# Side-chain edits in a minibinder against 3-dehydroquinate dehydratase

The site on 3-dehydroquinate dehydratase from Methanocella arvoryzae posed a mixed chemical problem. Nonpolar side chains on its strands lay beside loops bearing charges and exposed backbone groups, so a binder had to cover a hydrophobic surface while accommodating a polar rim. A 67-residue minibinder met this site with two helices. All structures and binding effects described here were computed; none were measured.

Target sequence: MDFPPKVVASVTSKDDAKEAIALGADVVEVRVDLVGGDGPGLVESIYYDIGCPIIVTIRPKFEGGEFDGTDAERVQLFKKLTPYADFADFELRAKNLDELLTTITGTDAVPIVSYHDFDRTPSNEEMLSIINRSVEKGAIGKLAVMPKDMTDVLRLLEITLKSKRPVCTISMGSLGQHSRLVAPVYGSLLTYGYVRRPVAPGQIRVDQLLEGLRILGLR

Starting binder sequence: SRRELMPLRIEIQELYRAIVAKARASGGGDDAAELEQFASYTLTRATMELDSADDLRATIALFERLA

Predicted complex (target, then binder):
Amino acid sequence: MDFPPKVVASVTSKDDAKEAIALGADVVEVRVDLVGGDGPGLVESIYYDIGCPIIVTIRPKFEGGEFDGTDAERVQLFKKLTPYADFADFELRAKNLDELLTTITGTDAVPIVSYHDFDRTPSNEEMLSIINRSVEKGAIGKLAVMPKDMTDVLRLLEITLKSKRPVCTISMGSLGQHSRLVAPVYGSLLTYGYVRRPVAPGQIRVDQLLEGLRILGLR
Amino acid sequence: SRRELMPLRIEIQELYRAIVAKARASGGGDDAAELEQFASYTLTRATMELDSADDLRATIALFERLA
């Protein structure tokens, strides 16, 4: 693989964003759904005061987030925030995905299309289908799934190699934690870490991710 | 400024979509998949790392050859 992976730091504060960049993260993901009412202000302050690349994520509850507004409210919030975003994360299973994608029109935001299964690891055929559908709509297809055993983690890694698509793949939880270091070996373009507190099961700290990727010859 | 570079970044994305469309129209295979992955990585890297007009214009020139 000739594409060194990029490290994303998931943050909910400006201090965490500053620290993430100081540690060597390539981009910060602002989980607007976890910040609540001050989320837009946080995105804007990172944009103006730090100037690092930003992924805007407003994760709905059906994909494991905490956004509790309507579909229309989420669209309006994306319209407000995509001018400040380098990437925007939209869910494959959102019934209004095409409307969400219109929020990047006239901006330079790049769409990531994501799918999260917090309960299980689908079959290989289903995972590849999800990836293919995601990259039809986004520049990167993100697939995060929950392993029940180590075979599920191996299957996630296998489909990462076999997809031959621009993907970010994650086997979540403690069982899948090592996939955050190893999935890039098989072609995952991004890996997500934290600064002070994990925002998803099995996350690794950004500085530890970077060291691990360097040891593996990927950074 | 980020706003000054936005037209160049939008052009990169338009070229990215043309490259992907060309790769998919070729009927697939290893060369088409490799082209799509290269284009997506290059777009991702340009978005995260490049902040000068000269670097973005170099990306445009590269993508124009591929599209």
């Amino acid at each position: 693989m000739d594409f060194p992976p990029k490290v994303v730091a998931s943050v909910t504060s400006k201090d965490d964003a500053k620290e993430a960049i100081a540690l060597g993260a390539d981009v910060v993901e602002v989980r607007v759904d976890l910040v609540g009412g001050d989320g837009p202000g946080l995105v804007e302050s990172i944009y103006y005061d730090i100037g690092c690349p930003i992924i805007v994520t407003i994760r709905p509850k059906f994909e494991g987030g905490e956004f509790d507004g309507t579909d229309a409210e989420r669209v309006q919030l994306f319209k407000k925030l995509t001018p400040y975003a380098d990437f925007a994360d939209f869910e494959l299973r959102a019934k209004n995905l095409d409307e969400l994608l219109t929020t990047i029109t006239g901006t330079d935001a790049v769409p990531i299309v994501s799918y999260h299964d917090f309960d299980r690891t689908p079959s290989n055929e289903e995972m590849l289908s999800i990836i293919n559908r995601s990259v039809e709509k986004g520049a990167i297809g993100k697939l995060a799934v929950m392993p029940k055993d180590m075979t599920d983690v191996l299957r996630l890694l296998e489909i990462t190699l076999k997809s031959k698509r621009p993907v970010c793949t994650i086997s979540m939880g403690s069982l899948g934690q090592h996939s955050r270091l190893v999935a890039p070996v098989y072609g995952s373009l991004l890996t997500y870490g934290y600064v002070r507190r994990p925002v998803a099961p099995g996350q690794i700290r950004v500085d530890q991710l970077l060291e691990g990727l360097r040891i593996l010859g990927l950074r | 400024s980020r706003r000054e570079l936005m037209p160049l970044r939008i052009e990169i994305q338009e070229l990215y979509r043309a490259i992907v469309a060309k790769a998919r129209a070729s009927g697939g295979g290893d060369d088409a998949a490799e082209l799509e992955q290269f284009a997506s990585y290059t777009l991702t890297r340009a978005t995260m790392e490049l902040d000068s007009a000269d670097d973005l214009r170099a990306t445009i020139a590269l993508f124009e050859r591929l599209a």

In the starting model, binder helix 1 ran along the target loop containing T107 and D108, while helix 2 crossed target F87, V110 and L189. Each candidate was made from, and compared with, the parent sequence, meaning the best-ranked design at that point.

1. R9H, in helix 1, caused a large decrease in predicted affinity. Binder R9 had formed a salt bridge with target D108, whereas the shorter, mostly neutral histidine only rested against it. Binder Q13 and Y16 also lost contact with target V110 and A139, respectively, so the penalty may have reflected a wider disturbance of the helix as well as the missing charge.

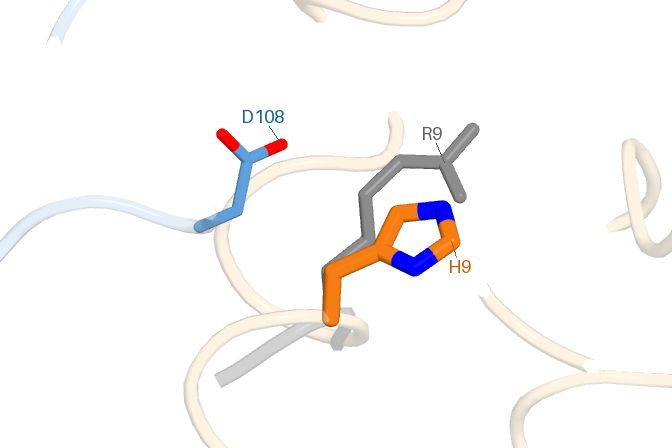
R9H beside target D108, with the old side chain in gray, the new one in orange and the target in blue. In every panel, a dashed line is a polar contact in that particular model; the text follows the consensus of the predictions, so the two can differ.

2. R45D/M48R, in helix 2, ranked far worse, and the complex could not be modelled with confidence. Binder M48 had lain against target K6, V27 and F87, while R45 had only grazed target K6. Placing arginine in a largely nonpolar site beside a lysine was plausibly costly, but its effect could not be separated from the charge reversal at position 45.

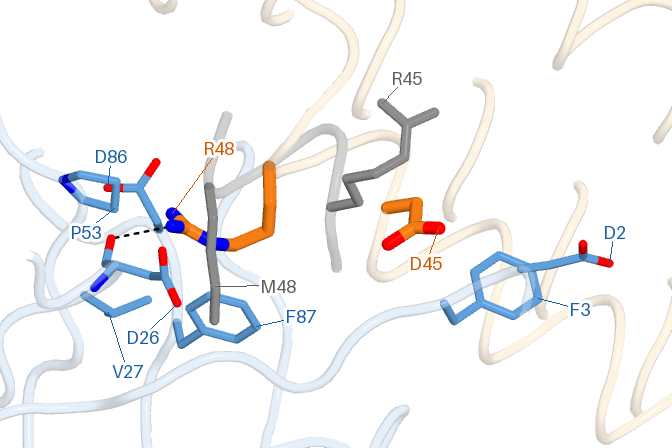
R45D/M48R with target D2, F3, D26, V27, P53, D86 and F87.

3. T47M/M48Y was predicted to impair binding severely. In the parent sequence, T47 had touched target D86, F87 and V110, and M48 had shared the contact with F87. No reliable binding arrangement emerged for the candidate. Enlarging two adjacent side chains may have crowded helix 2 against the strands, although neither edit could be blamed individually.

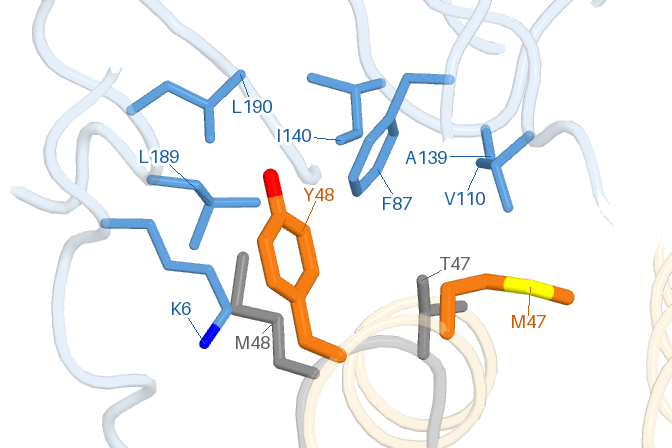
T47M/M48Y near target K6, F87, V110 and I140, with the old binder superimposed on the new pose.

4. Y16M/A33D probably ranked worse. In helix 1, methionine preserved the contact that binder Y16 had made with target A139. In helix 2, D33 settled against target K164, which alanine had scarcely reached, but formed no salt bridge. Despite new interactions elsewhere, the candidate was not kept, and the contacts offered no clear reason for the likely decline.

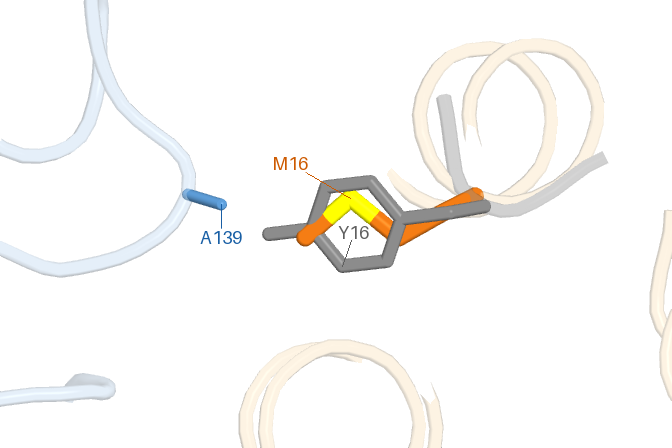
Y16M next to target A139.

5. With R2I/Y41M, predicted affinity decreased. Binder R2, at the start of helix 1, had leaned on target Y47, whereas isoleucine found no lasting partner. In helix 2, M41 retained the tyrosine's contacts with target F3 and L189 but lost P4, and the salt bridge from binder D30 to target K164 also disappeared. Reduced coverage at either edited position could have contributed, and the starting design remained the parent sequence.

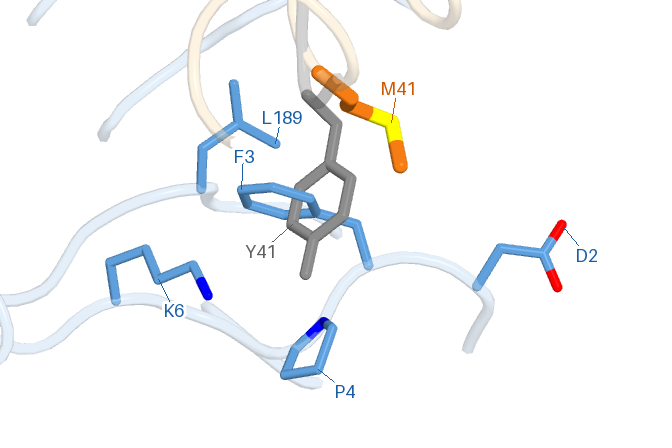
Y41M among target D2, F3, P4, K6 and L189.

6. With M6K/M48V, predicted affinity increased greatly. Binder M6 had simply touched target D108; the lysine added a salt bridge to it and a hydrogen bond to the backbone of target P83. In helix 2, V48 reached target K6, V27 and F87, just as methionine had. A positive charge plausibly suited the acidic loop, and a compact valine may have fitted the strands with less loss of flexibility. Neither edit was tested alone, and both entered the parent sequence.

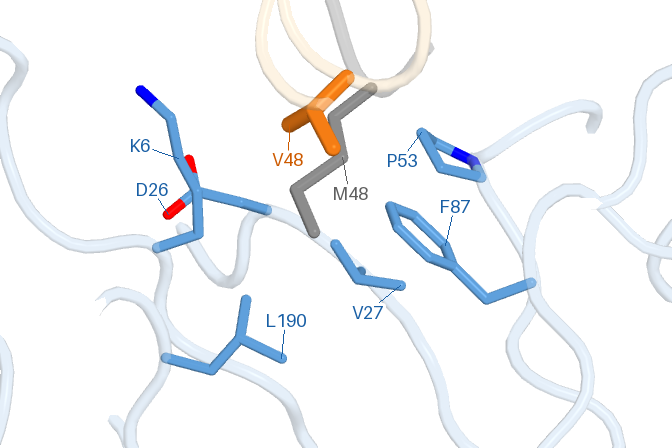
M48V with target K6, D26, V27, P53, F87 and L190.

7. I10R/Y41H ranked slightly worse. Binder R10 kept the isoleucine's contacts with target T107 and D108 and added a hydrogen bond to the G106 backbone. Binder H41 touched target P166 as well as the tyrosine's partners, F3 and L189. However, binder R9 and R24 lost their salt bridges to target D108 and E136. Those losses, or the cost of partly burying more polar side chains, may have outweighed the gains.

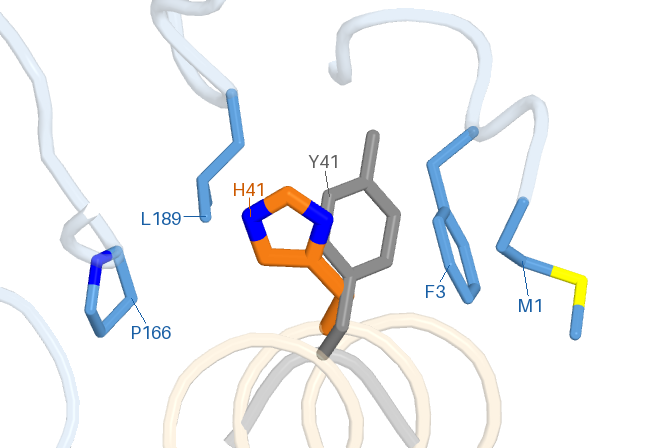
Y41H beside target M1, F3, P166 and L189.

8. S40M left predicted affinity essentially unchanged and was not carried forward. The serine, in helix 2, had touched target P166 and hydrogen-bonded to the A139 backbone. Methionine gave up that bond while spreading across target V110, A139, I140 and P166. The added nonpolar contact may have been offset by polar losses, which included the salt bridge between binder E36 and target R165.

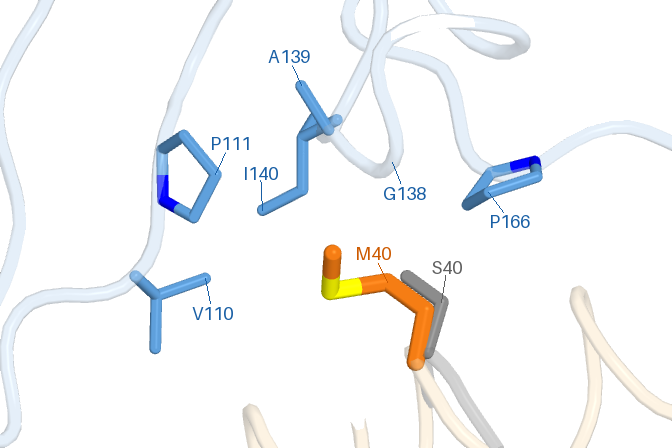
S40M with target V110, P111, G138, A139, I140 and P166.

9. I10L probably decreased predicted affinity, so isoleucine stayed. Both isomers lay against target T107 and D108, but with leucine, binder T47 lost target V110 and other helix 2 contacts rearranged. The different branching may have shifted how the binder sat, although the local contacts did not explain the result.

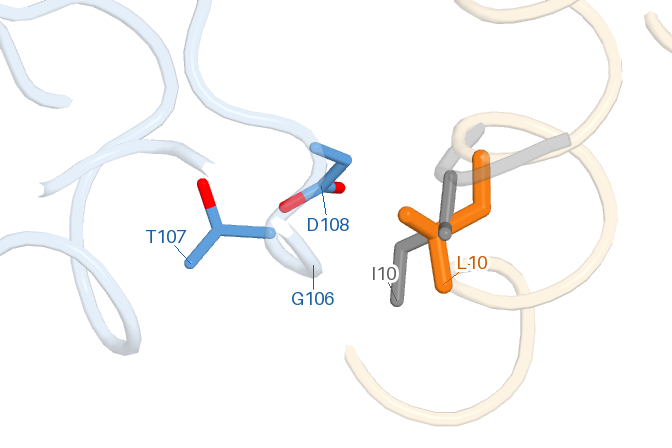
I10L alongside target G106, T107 and D108.

10. T44F was predicted to improve binding. Threonine at this helix 2 position had reached only target F87, whereas phenylalanine contacted F3, K6, F87, I140, L189 and L190 of the target. The ring appeared to fill a hydrophobic hollow that the small, polar side chain had left largely vacant. Although binder R24 and Q37 lost some contacts at the rim, this candidate became the parent sequence.

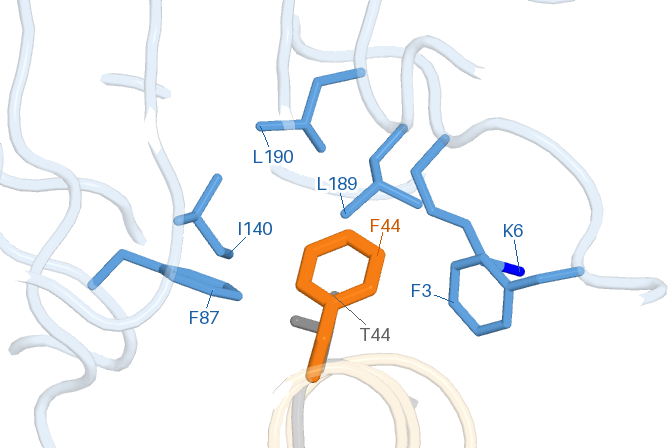
T44F among target F3, K6, F87, I140, L189 and L190.

11. S40W ranked worse. Binder S40 had touched only target P166 in this parent sequence; tryptophan added A139, I140 and L189, with a hydrogen bond to the A139 backbone. Meanwhile, binder Y16 lost target A139, and binder R24 lost its bond to the backbone of target V135. Since flexible methionine had been tolerated earlier, the bulky, rigid indole may have gained its contacts by displacing helix 1.

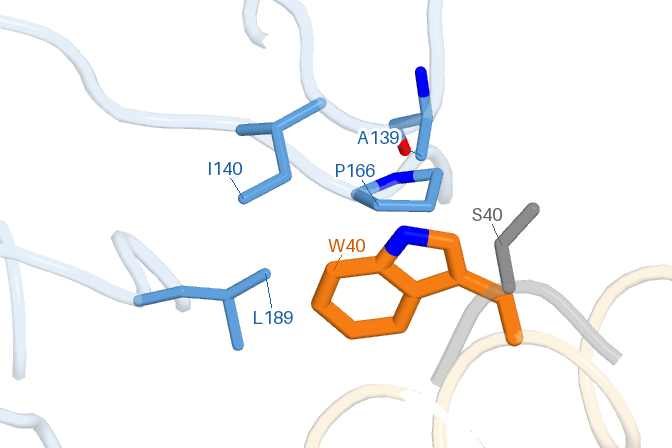
S40W near target A139, I140, P166 and L189.

12. Predicted affinity decreased with T47E. Glutamate maintained the threonine's contacts with target D86, F87 and V110, but brought a negative charge close to target D86 and D108. Repulsion from this acidic pair was the likeliest explanation. Binder R3 and R24 also lost hydrogen bonds to the target backbone, and threonine was retained.

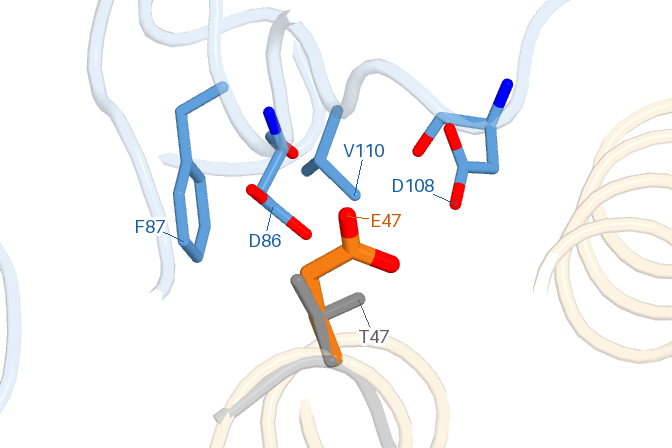
T47E with target D86, F87, D108 and V110.

13. Q13V, in helix 1, ranked slightly better and was carried forward. Glutamine had hydrogen-bonded to the backbone of target A109, whereas valine sat against D108. Binder V48 regained contact with target V27, while binder R9 lost its salt bridges to target D86 and D108. The shorter side chain may have let the helices settle more comfortably, but these mixed changes did not clearly account for the small gain.

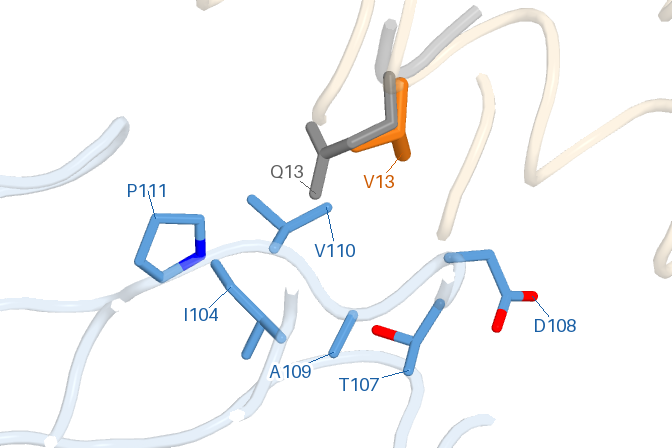
Q13V beside target I104, T107, D108, A109, V110 and P111.

14. E4S/Y41F ranked about level with the parent sequence and was not adopted. Neither glutamate nor serine at binder position 4 engaged the target consistently. F41 lost the tyrosine's hydrogen bond to the backbone of target R165 but lay against R165, P166 and L189. This suggested that the hydroxyl was dispensable when the aromatic ring remained.

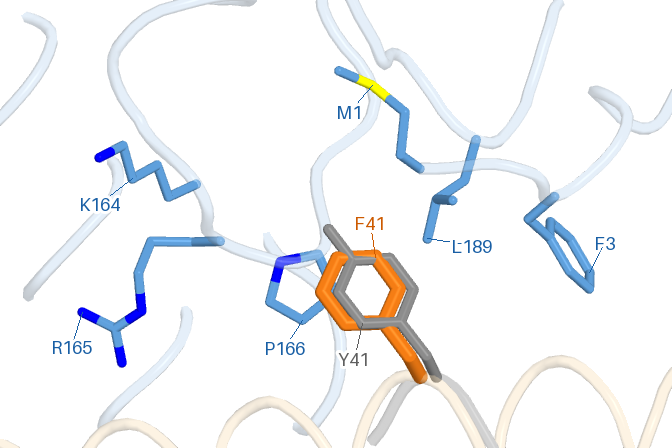
Y41F with target M1, F3, K164, R165, P166 and L189.

15. A18E made no appreciable difference to predicted binding, and alanine was kept. Neither side chain at this helix 1 position made a persistent target contact, so the new charge presumably faced solvent. Binder R9 recovered its salt bridges to target D86 and D108 without a better ranking, a sign that those bridges alone did not decide the outcome.

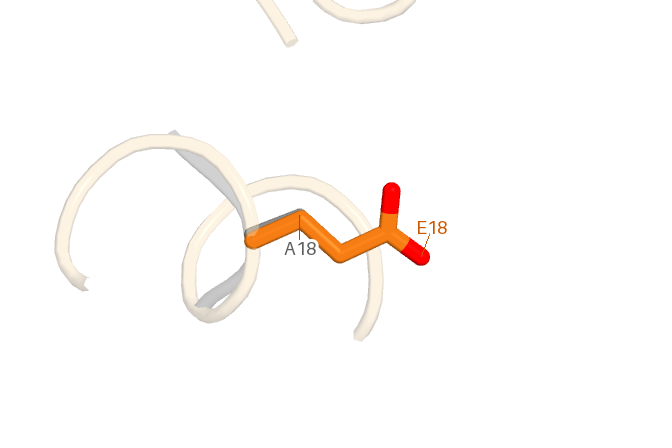
A18E, with no target residue near enough to be drawn.

16. T47P/V48L left predicted affinity about the same and did not replace the parent sequence. Proline preserved the threonine's contacts with target D86 and F87, while leucine added target P53 to the valine's partners, K6, V27 and F87. Proline usually disrupts helices, so its tolerance here suggested a forgiving local backbone, although opposing effects of the two edits could have cancelled.

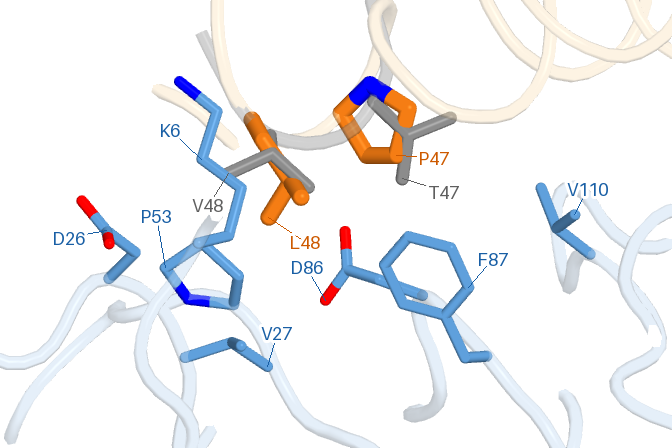
T47P/V48L among target K6, D26, V27, P53, D86, F87 and V110.

The best design overall was candidate 13, which carried M6K/Q13V/T44F/M48V. It ranked far better than the starting design, and its interface was predicted with confidence.

Final binder sequence: SRRELKPLRIEIVELYRAIVAKARASGGGDDAAELEQFASYTLFRATVELDSADDLRATIALFERLA

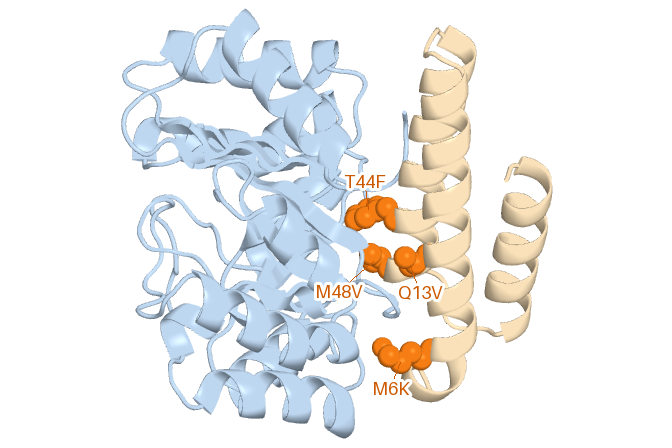
The whole final complex, with the target in pale blue, the binder in pale orange and the side chains that differ from the start as orange spheres.

Taken together, the predictions favored a nonpolar center on binder helix 2. The clearest single-edit gain came from phenylalanine at position 44, in the hollow lined by target F87, I140, L189 and L190. Binder position 48 appeared to suit an aliphatic residue such as valine or leucine, and position 41 a tyrosine or phenylalanine ring, although both positions were only edited alongside others. Small residues sufficed at binder positions 40 and 47.

Along helix 1, the predictions favored positive side chains facing the acidic rim around target D108, with lysine at binder position 6 (introduced together with V48) and arginine at position 9. Beside them, isoleucine at position 10 was probably preferable to leucine, and valine at position 13 held a slight advantage. Binder positions 4 and 18 lay outside the interface and tolerated the edits tried.

The predictions argued against histidine at binder position 9, tryptophan at 40 and a negative charge at 47, and against paired edits that put arginine or tyrosine at 48. Additional contacts did not by themselves raise predicted affinity; the favored side chains appeared to match both the space available and the neighboring charge.